Designing a nanobody against a DUF2185 domain-containing protein

The surface this nanobody covers is a patch of strands with mostly nonpolar side chains, bordered by an acidic loop, a proline-containing loop and a short helical stretch. It belongs to a DUF2185 domain-containing protein from the PVC group of bacteria. All structures and binding effects described here come from computation, not experiment.

Target sequence: MAIAPLKPDLPNPWPFDQPPNCAVFTTVHVMRQGKAITHIFHDEDDHGWQFHYPGAKTTSDLMIVALKEIYFHDPTVIEVADLLPGWKAVRSNVGAPWKREKNEPDSPQSTLSQS

Starting nanobody: EVQLVESGGGLVQPGGSLRLSCAASGVTLSGYSAGWFRQAPGKGREFVATHRITRKGTRTNYADSVKGRFTISRDNAGNSVYLQMNSLRAEDTAVYYCLFFQIAYARNAEEYFYWGQGTQVTVSS

Structure prediction before any mutation:
Amino acid sequence: MAIAPLKPDLPNPWPFDQPPNCAVFTTVHVMRQGKAITHIFHDEDDHGWQFHYPGAKTTSDLMIVALKEIYFHDPTVIEVADLLPGWKAVRSNVGAPWKREKNEPDSPQSTLSQS
Amino acid sequence: EVQLVESGGGLVQPGGSLRLSCAASGVTLSGYSAGWFRQAPGKGREFVATHRITRKGTRTNYADSVKGRFTISRDNAGNSVYLQMNSLRAEDTAVYYCLFFQIAYARNAEEYFYWGQGTQVTVSS
């Protein structure tokens, strides 16, 4: 019988510029289908956060979760918690170094943040 | 206490229309983005629509499966959000949930997510 996992303590101080219980965007690929978080966006328009695995994606795959749930899912996201608004962080998989770059306005991963 | 009360669900024939309402009490909608999700039997919750508040205005997004048929709207004075559903199909059968959410810190927010309890939509001949 599987026992529900205990949620780890949150880092103190909390390293993101948004509170642990604020809403962030992610996808079913990340949260339900075992794909690694490899693309993180910190949106300029609303200072929000998005956590993605690149691949074929429809808008039907969108999920909205609390930021702390992303941390529980993959604690390594805190490595880029200081990412500036308007920037993205990309890595090839968990354990690889993050590369930070300015977010291009028309990328598919940034469409939810465009005005 | 905060409550989101969904209404307007029911049984409808294919091609018919329904208008879902989500009325909030205990929280002011104007400080929140809103959305609709749905859950069919045996499936996880699926995105339907959002009406987001950003620093540059508002944006709407729709799942590809509902574009052109569904319209999200909000009435800040009535503290409500709506989903107009036209040209309904059997695959739209689901429990529909409204969601109020905030992406960034809001000074007056006590919570950053509120979910409704859901309203059933059944599309059947």

Residues are numbered sequentially along each chain, not by an antibody scheme. Each step makes one mutation in the binder's template, meaning the best design so far, and is compared with it.

Before p.Ile103Pro goes on the order sheet, does it hurt binding? Yes, binding is predicted to suffer. Ile103, in the binder's CDR3 loop, rests against target Phe25, Asp46 and Gly48, whereas proline finds no lasting contact. Binder Tyr105 trades target Pro19 for Asp46, and the backbone hydrogen bond from binder Gln102 to target Ala23 disappears. Proline's rigid ring probably distorts this stretch.

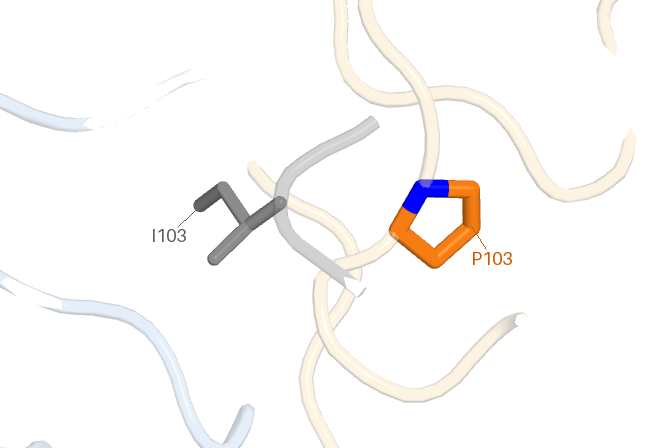
The p.Ile103Pro site, old binder overlaid on the new pose, with the old side chain gray, the new one orange and no target residues (blue elsewhere) near enough to draw. Dashes in these pictures mark polar contacts in a single prediction; the text goes by what most predictions agree on, which may be fewer bonds.

How should p.Arg52Thr rank against the template? About level, by prediction. Arg52 in CDR2 lies against target Phe25, forms a salt bridge with Asp46 and hydrogen-bonds to the backbone of Leu112. The short threonine only grazes Asp46, while binder Ile103 gains contact with target Ala23. The salt bridge appears dispensable here, but the template keeps arginine.

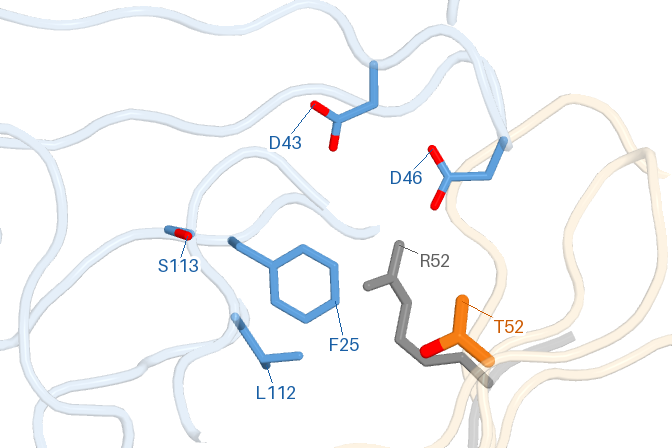
Close-up of p.Arg52Thr with target Phe25, Asp43, Asp46, Leu112 and Ser113.

Is p.Gln102Asp worth making? Probably not, as binding is predicted to fall. Both residues at this CDR3 position form the same backbone hydrogen bond with target Ala23, but binder Arg55 loses its hydrogen bond to target His47. A new negative charge may also be unwelcome on so acidic a target.

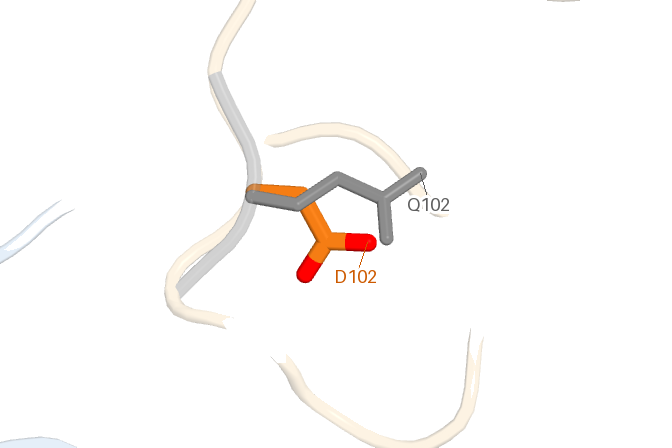
Close-up of p.Gln102Asp, with no target residue near enough to draw.

How does p.Leu99Phe rate as a modification? Very harmful, according to the prediction. Leu99, at the base of CDR3, sits against target Ile64, and with phenylalanine there is no reliable model of the complex. Both side chains are hydrophobic, so the likely problem is fitting a wide, flat ring into leucine's space.

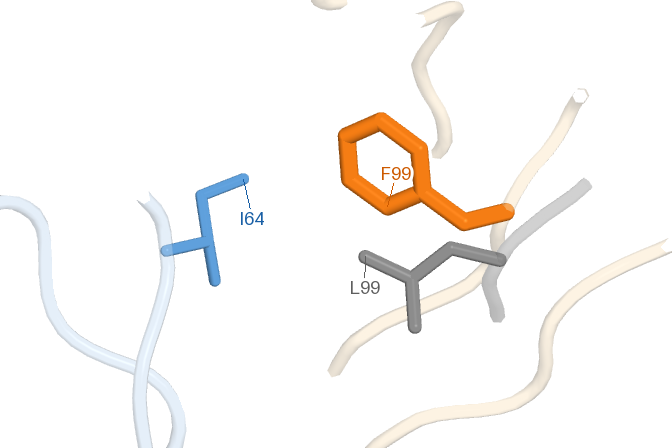
Close-up of p.Leu99Phe with target Ile64.

Would ordering p.Ile103Trp cost any binding? Yes, a loss is expected. Tryptophan touches the same target residues as isoleucine: Phe25, Asp46 and Gly48. Its neighbors pay instead, with binder Gln102 losing its backbone bond to target Ala23 and binder Tyr105 letting go of target Gln18 and Pro19. The bulky ring probably pushes the loop out of place.

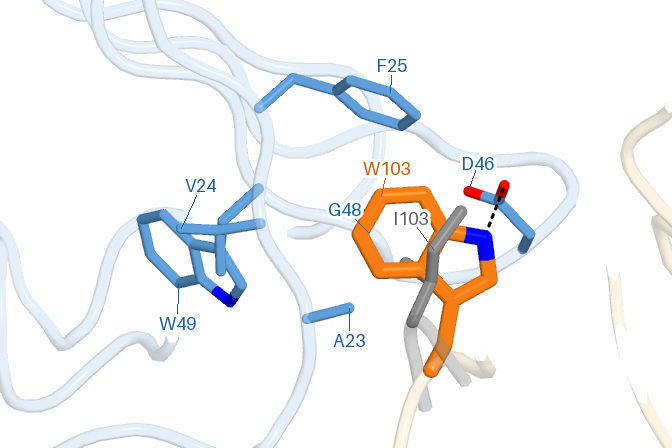
Close-up of p.Ile103Trp with target Ala23, Phe25, Asp46, Gly48 and Trp49.

Where does p.Phe101Trp stand against the template? Far below it in predicted binding. Phe101 in CDR3 spans target Ala23, Phe25 and Ile64, as does tryptophan. Although binder Ala104 gains a backbone hydrogen bond to target Gln18, binder Arg52 and Ile103 both leave target Phe25, and the backbone bond to Ala23 breaks. This suggests a site with no room to spare.

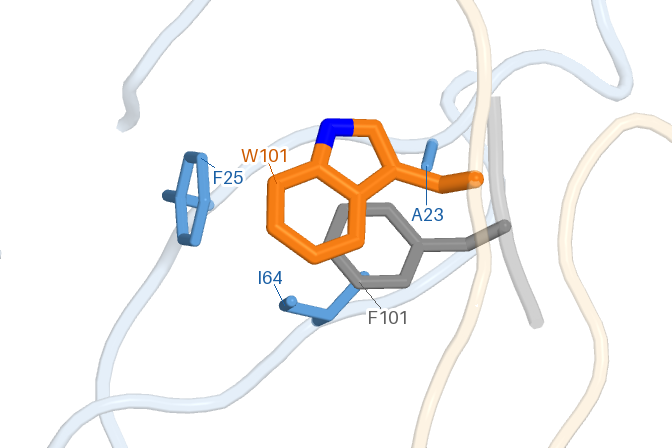
Close-up of p.Phe101Trp with target Ala23, Phe25 and Ile64.

Is p.Phe113Gln worth a try? Not for binding, where little change is expected. Phe113, late in CDR3, covers target Cys22, Ala23, Ile64, Val65 and Ala66, while the polar glutamine just brushes Ile64. Binder Ala104 gains target His47, but binder Arg55 and Tyr105 lose target Glu44 and Pro19, respectively. The ring evidently contributes less than its broad footprint suggests.

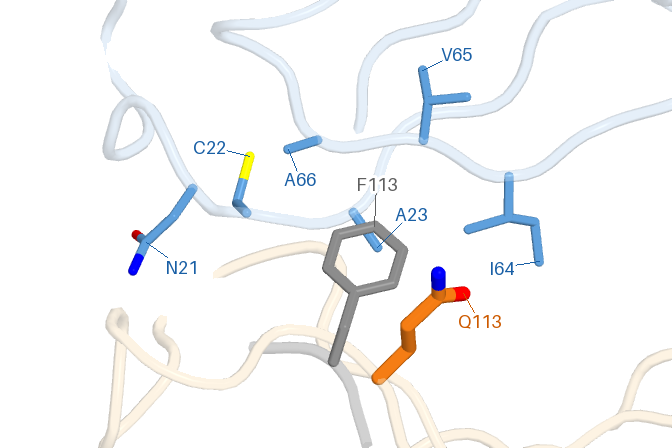
Close-up of p.Phe113Gln with target Cys22, Ala23, Ile64, Val65 and Ala66.

What rating does p.Tyr112Leu earn? Most likely neutral, the prediction says. Tyr112 in CDR3 lies along target Pro19, Asn21 and Cys22, and leucine keeps the last two. A smaller nonpolar side chain seems adequate in this setting, though it gives no reason to replace tyrosine.

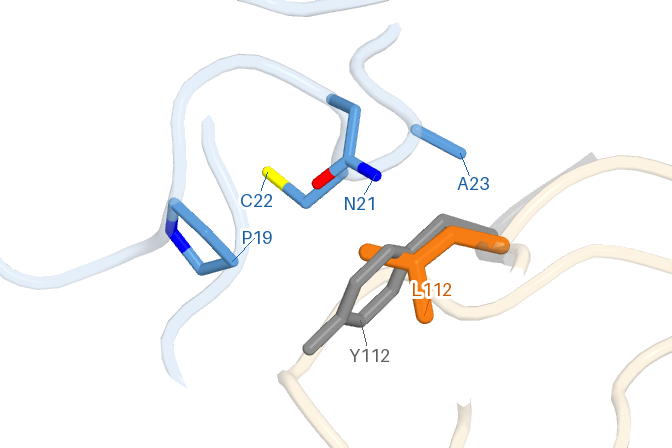
Close-up of p.Tyr112Leu with target Pro19, Asn21 and Cys22.

If p.Ala104Asn is ordered, does binding suffer? No, it is predicted to be essentially neutral. Ala104 in CDR3 hardly reaches target Gln18 and Asp46. Asparagine hydrogen-bonds to the Asp46 backbone, and binder Asn61 gains a bond to the backbone of target Leu112. Such bonds may merely replace ones to water, and the template is unchanged.

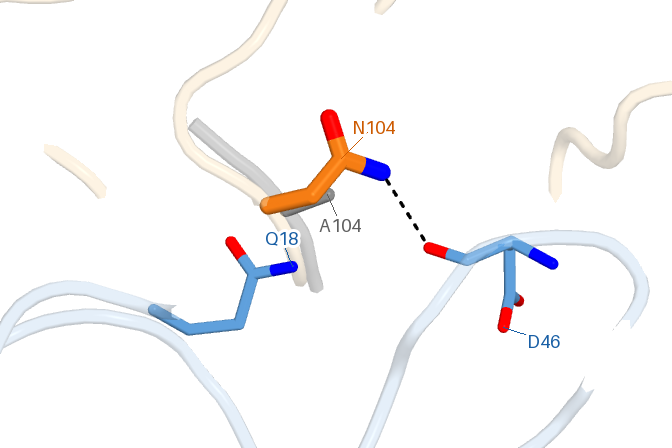
Close-up of p.Ala104Asn with target Gln18 and Asp46.

How does p.Glu111Asn compare with the template? The two are predicted to be level. Neither residue at this CDR3 position keeps in touch with the target, which may be why removing the charge matters little. Elsewhere, binder Asp64 gains a hydrogen bond to target Thr59, and binder Arg55 loses one to target His47.

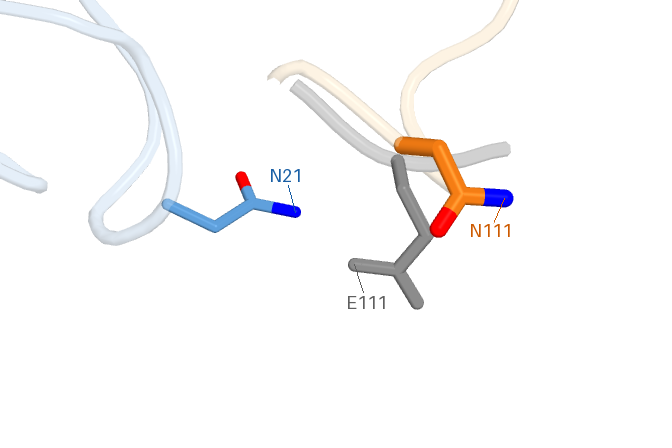
Close-up of p.Glu111Asn with target Asn21.

Would p.Gln102His be worthwhile? Probably, yes: a gain in binding is predicted, and this variant becomes the template. Histidine preserves the backbone bond to target Ala23 without adding contacts of its own, while binder Arg55 now nestles against target Asp46 and His47. The benefit looks indirect, perhaps through loop shape, and histidine avoids the negative charge that aspartate brings.

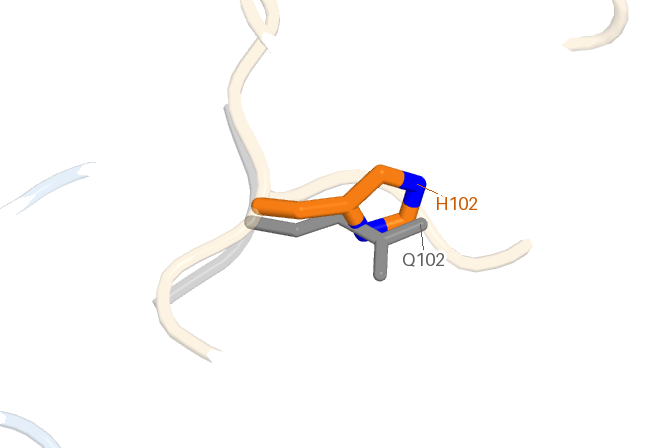
Close-up of p.Gln102His, with no target residue near enough to draw.

How should p.Tyr112Phe be rated on the His102 template? Harmful, going by the prediction. Phenylalanine keeps tyrosine's contacts with target Pro19, Asn21 and Cys22. Binder Arg55 slips off target Asp46, and binder Asn61 gains a bond to the backbone of target Leu112. These contacts do not explain the drop, and the missing hydroxyl is a doubtful cause, since leucine lacks it too and is tolerated on the earlier template.

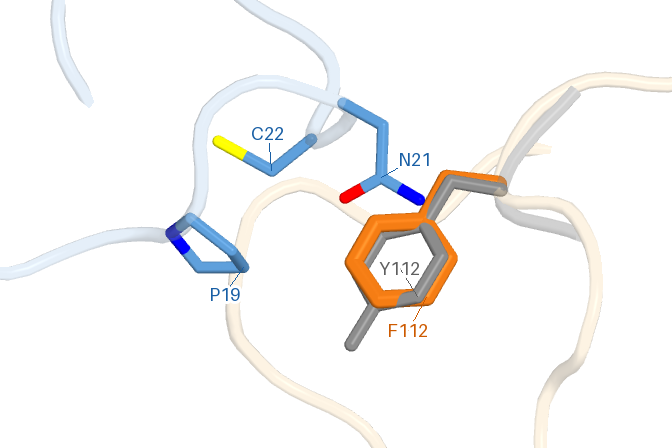
Close-up of p.Tyr112Phe with target Pro19, Asn21 and Cys22.

Does p.Ile103Pro hurt binding with His102 in place? Yes, predicted binding falls again. Proline gives up target Phe25, Asp46 and Gly48, binder His102 and Tyr105 lose their backbone bonds to target Ala23 and Gln18, and binder Arg55 leaves target Asp46. New contacts from binder Asn61, Ala104 and Tyr105 do not compensate. Seeing this on both templates points to proline itself.

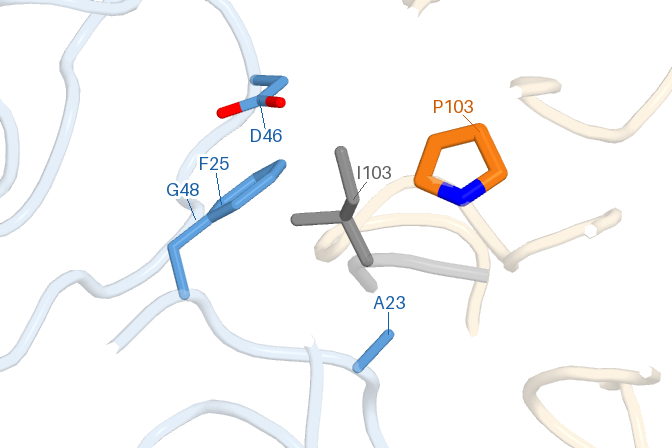
Close-up of p.Ile103Pro with target Ala23, Phe25, Asp46 and Gly48.

Where should p.Leu99Pro be placed relative to the template? Far below, the prediction indicates. In place of leucine's contact with target Ile64, there is no dependable binding arrangement to inspect. Proline is shorter and constrains the backbone, so together with phenylalanine it suggests that this position needs leucine's particular shape.

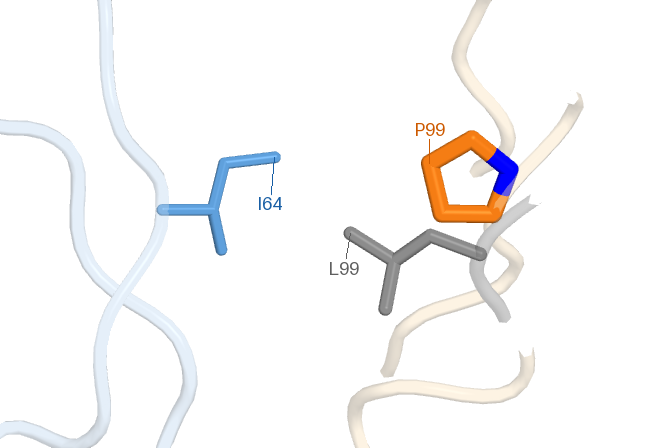
Close-up of p.Leu99Pro with target Ile64.

Is there anything to gain from p.Phe101Glu? Probably not, since binding is predicted to fall sharply. In this template Phe101 presses on target Ala23 and Ile64, while the glutamate variant cannot be placed with confidence. Burying a charge against nonpolar side chains is costly, which is a plausible cause.

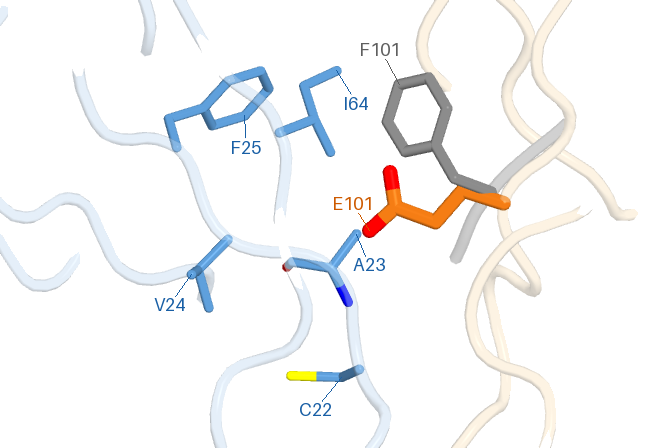
Close-up of p.Phe101Glu, overlaid on the template's pose, with target Ala23, Phe25 and Ile64.

What is the verdict on p.Ile103Val? It is predicted to be beneficial, and joins His102 in the template. Valine keeps target Asp46 and Gly48 and exchanges Phe25 for Ala23, although binder Arg55 loses contact with target Asp46. Unlike proline and tryptophan, it leaves the neighboring backbone bond to Ala23 intact. A compact branched side chain probably lets the loop sit more comfortably.

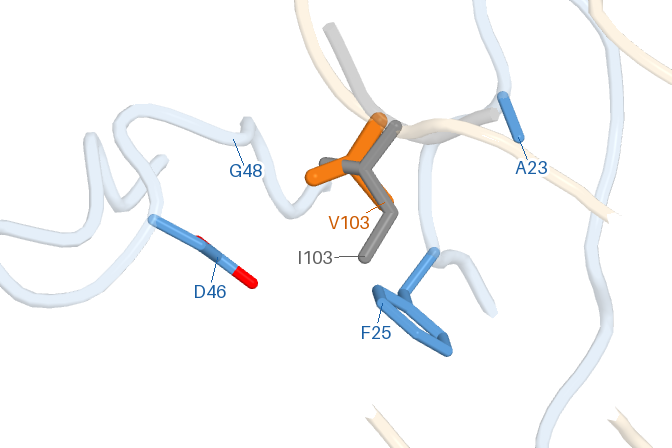
Close-up of p.Ile103Val with target Ala23, Phe25, Asp46 and Gly48.

Before ordering p.Phe101Val, should one expect binding to suffer? Yes, and the predicted loss is large. Phe101 here bridges target Ala23, Phe25 and Ile64, and the valine variant yields no trustworthy complex. Valine is probably too short to fill the space. With tryptophan and glutamate also faring badly, both size and nonpolar character seem to count.

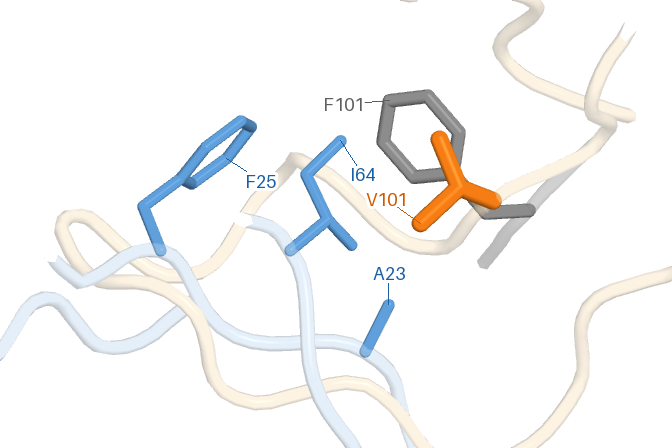
Close-up of p.Phe101Val, overlaid on the template's pose, with target Ala23, Phe25 and Ile64.

How does p.Phe113Ile rank against the template? Above it in predicted binding, so it is carried forward with His102 and Val103. Isoleucine holds on to target Ala23, Val65 and Ala66 while releasing Cys22 and Ile64. Binder framework residue Phe37 now reaches target Met63, and binder Glu110 gains a backbone hydrogen bond to target Asn21. A smaller side chain may let the surfaces settle together, while retaining the nonpolar contact that glutamine largely gives up.

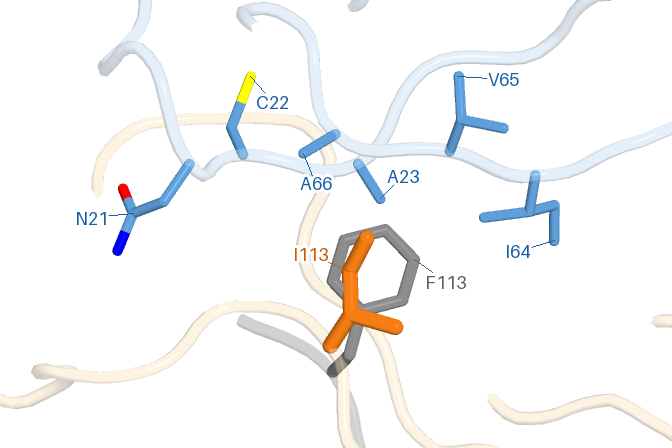
Close-up of p.Phe113Ile with target Cys22, Ala23, Ile64, Val65 and Ala66.

Is p.Arg55Ile worth including? Not for binding, which is predicted to stay about the same. Arg55 in CDR2 lies against target Asp45 and hydrogen-bonds to target His47 and the Glu44 backbone. Isoleucine loses those two bonds but touches Asp45, Asp46 and His47, and both residues pair their backbone with that of Asp45. Packing may offset the lost bonds, and the template retains arginine.

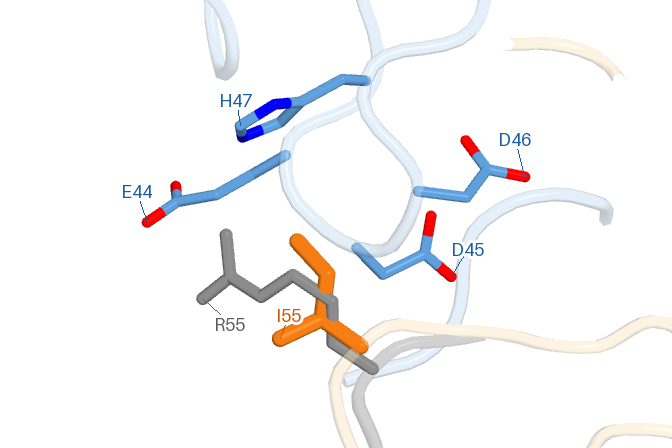
Close-up of p.Arg55Ile with target Glu44, Asp45, Asp46 and His47.

The best design carries p.Gln102His, p.Ile103Val and p.Phe113Ile. It is predicted to bind far better than the starting nanobody, and its interface is modelled with confidence.

Final sequence: EVQLVESGGGLVQPGGSLRLSCAASGVTLSGYSAGWFRQAPGKGREFVATHRITRKGTRTNYADSVKGRFTISRDNAGNSVYLQMNSLRAEDTAVYYCLFFHVAYARNAEEYIYWGQGTQVTVSS

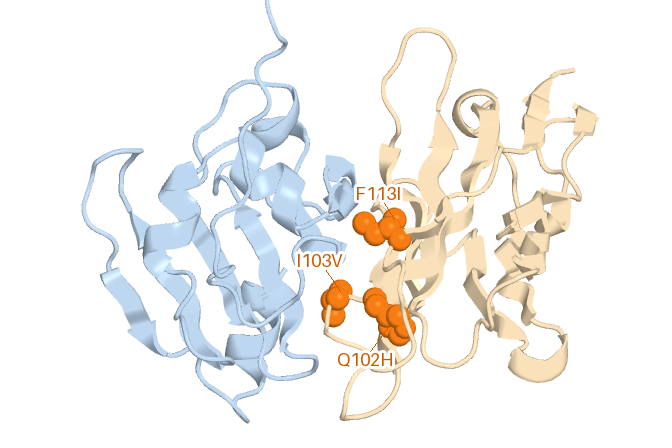
The final complex, with the target pale blue, the binder pale orange and the side chains that differ from the start as orange spheres.

What does this target want from a binder? Above all, the predictions favor a close nonpolar fit over target Ala23, Phe25 and Ile64, supplied by binder Leu99 and Phe101. Every replacement tried at those two positions brings a large predicted loss. Beside them, the favored residues are histidine at binder position 102, with its backbone bonded to target Ala23, and compact branched side chains: valine at 103 and isoleucine at 113.

Around this center, binder Tyr112 lies along the target's Pro19 loop and is best left as tyrosine. Framework Phe37 and Phe47 cover parts of the target stretch from Thr59 to Ile64, though neither is tested. CDR2 meets the acidic loop, where binder Arg52 and Arg55 can each be replaced with little predicted effect, as can CDR3 positions 104 and 111.

The predictions argue against larger rings at binder positions 99, 101 and 103, proline at 99 or 103, acidic residues at 101 or 102, and shrinking Phe101. They favor preserving the fit and backbone bonding of CDR3 over simply adding contacts.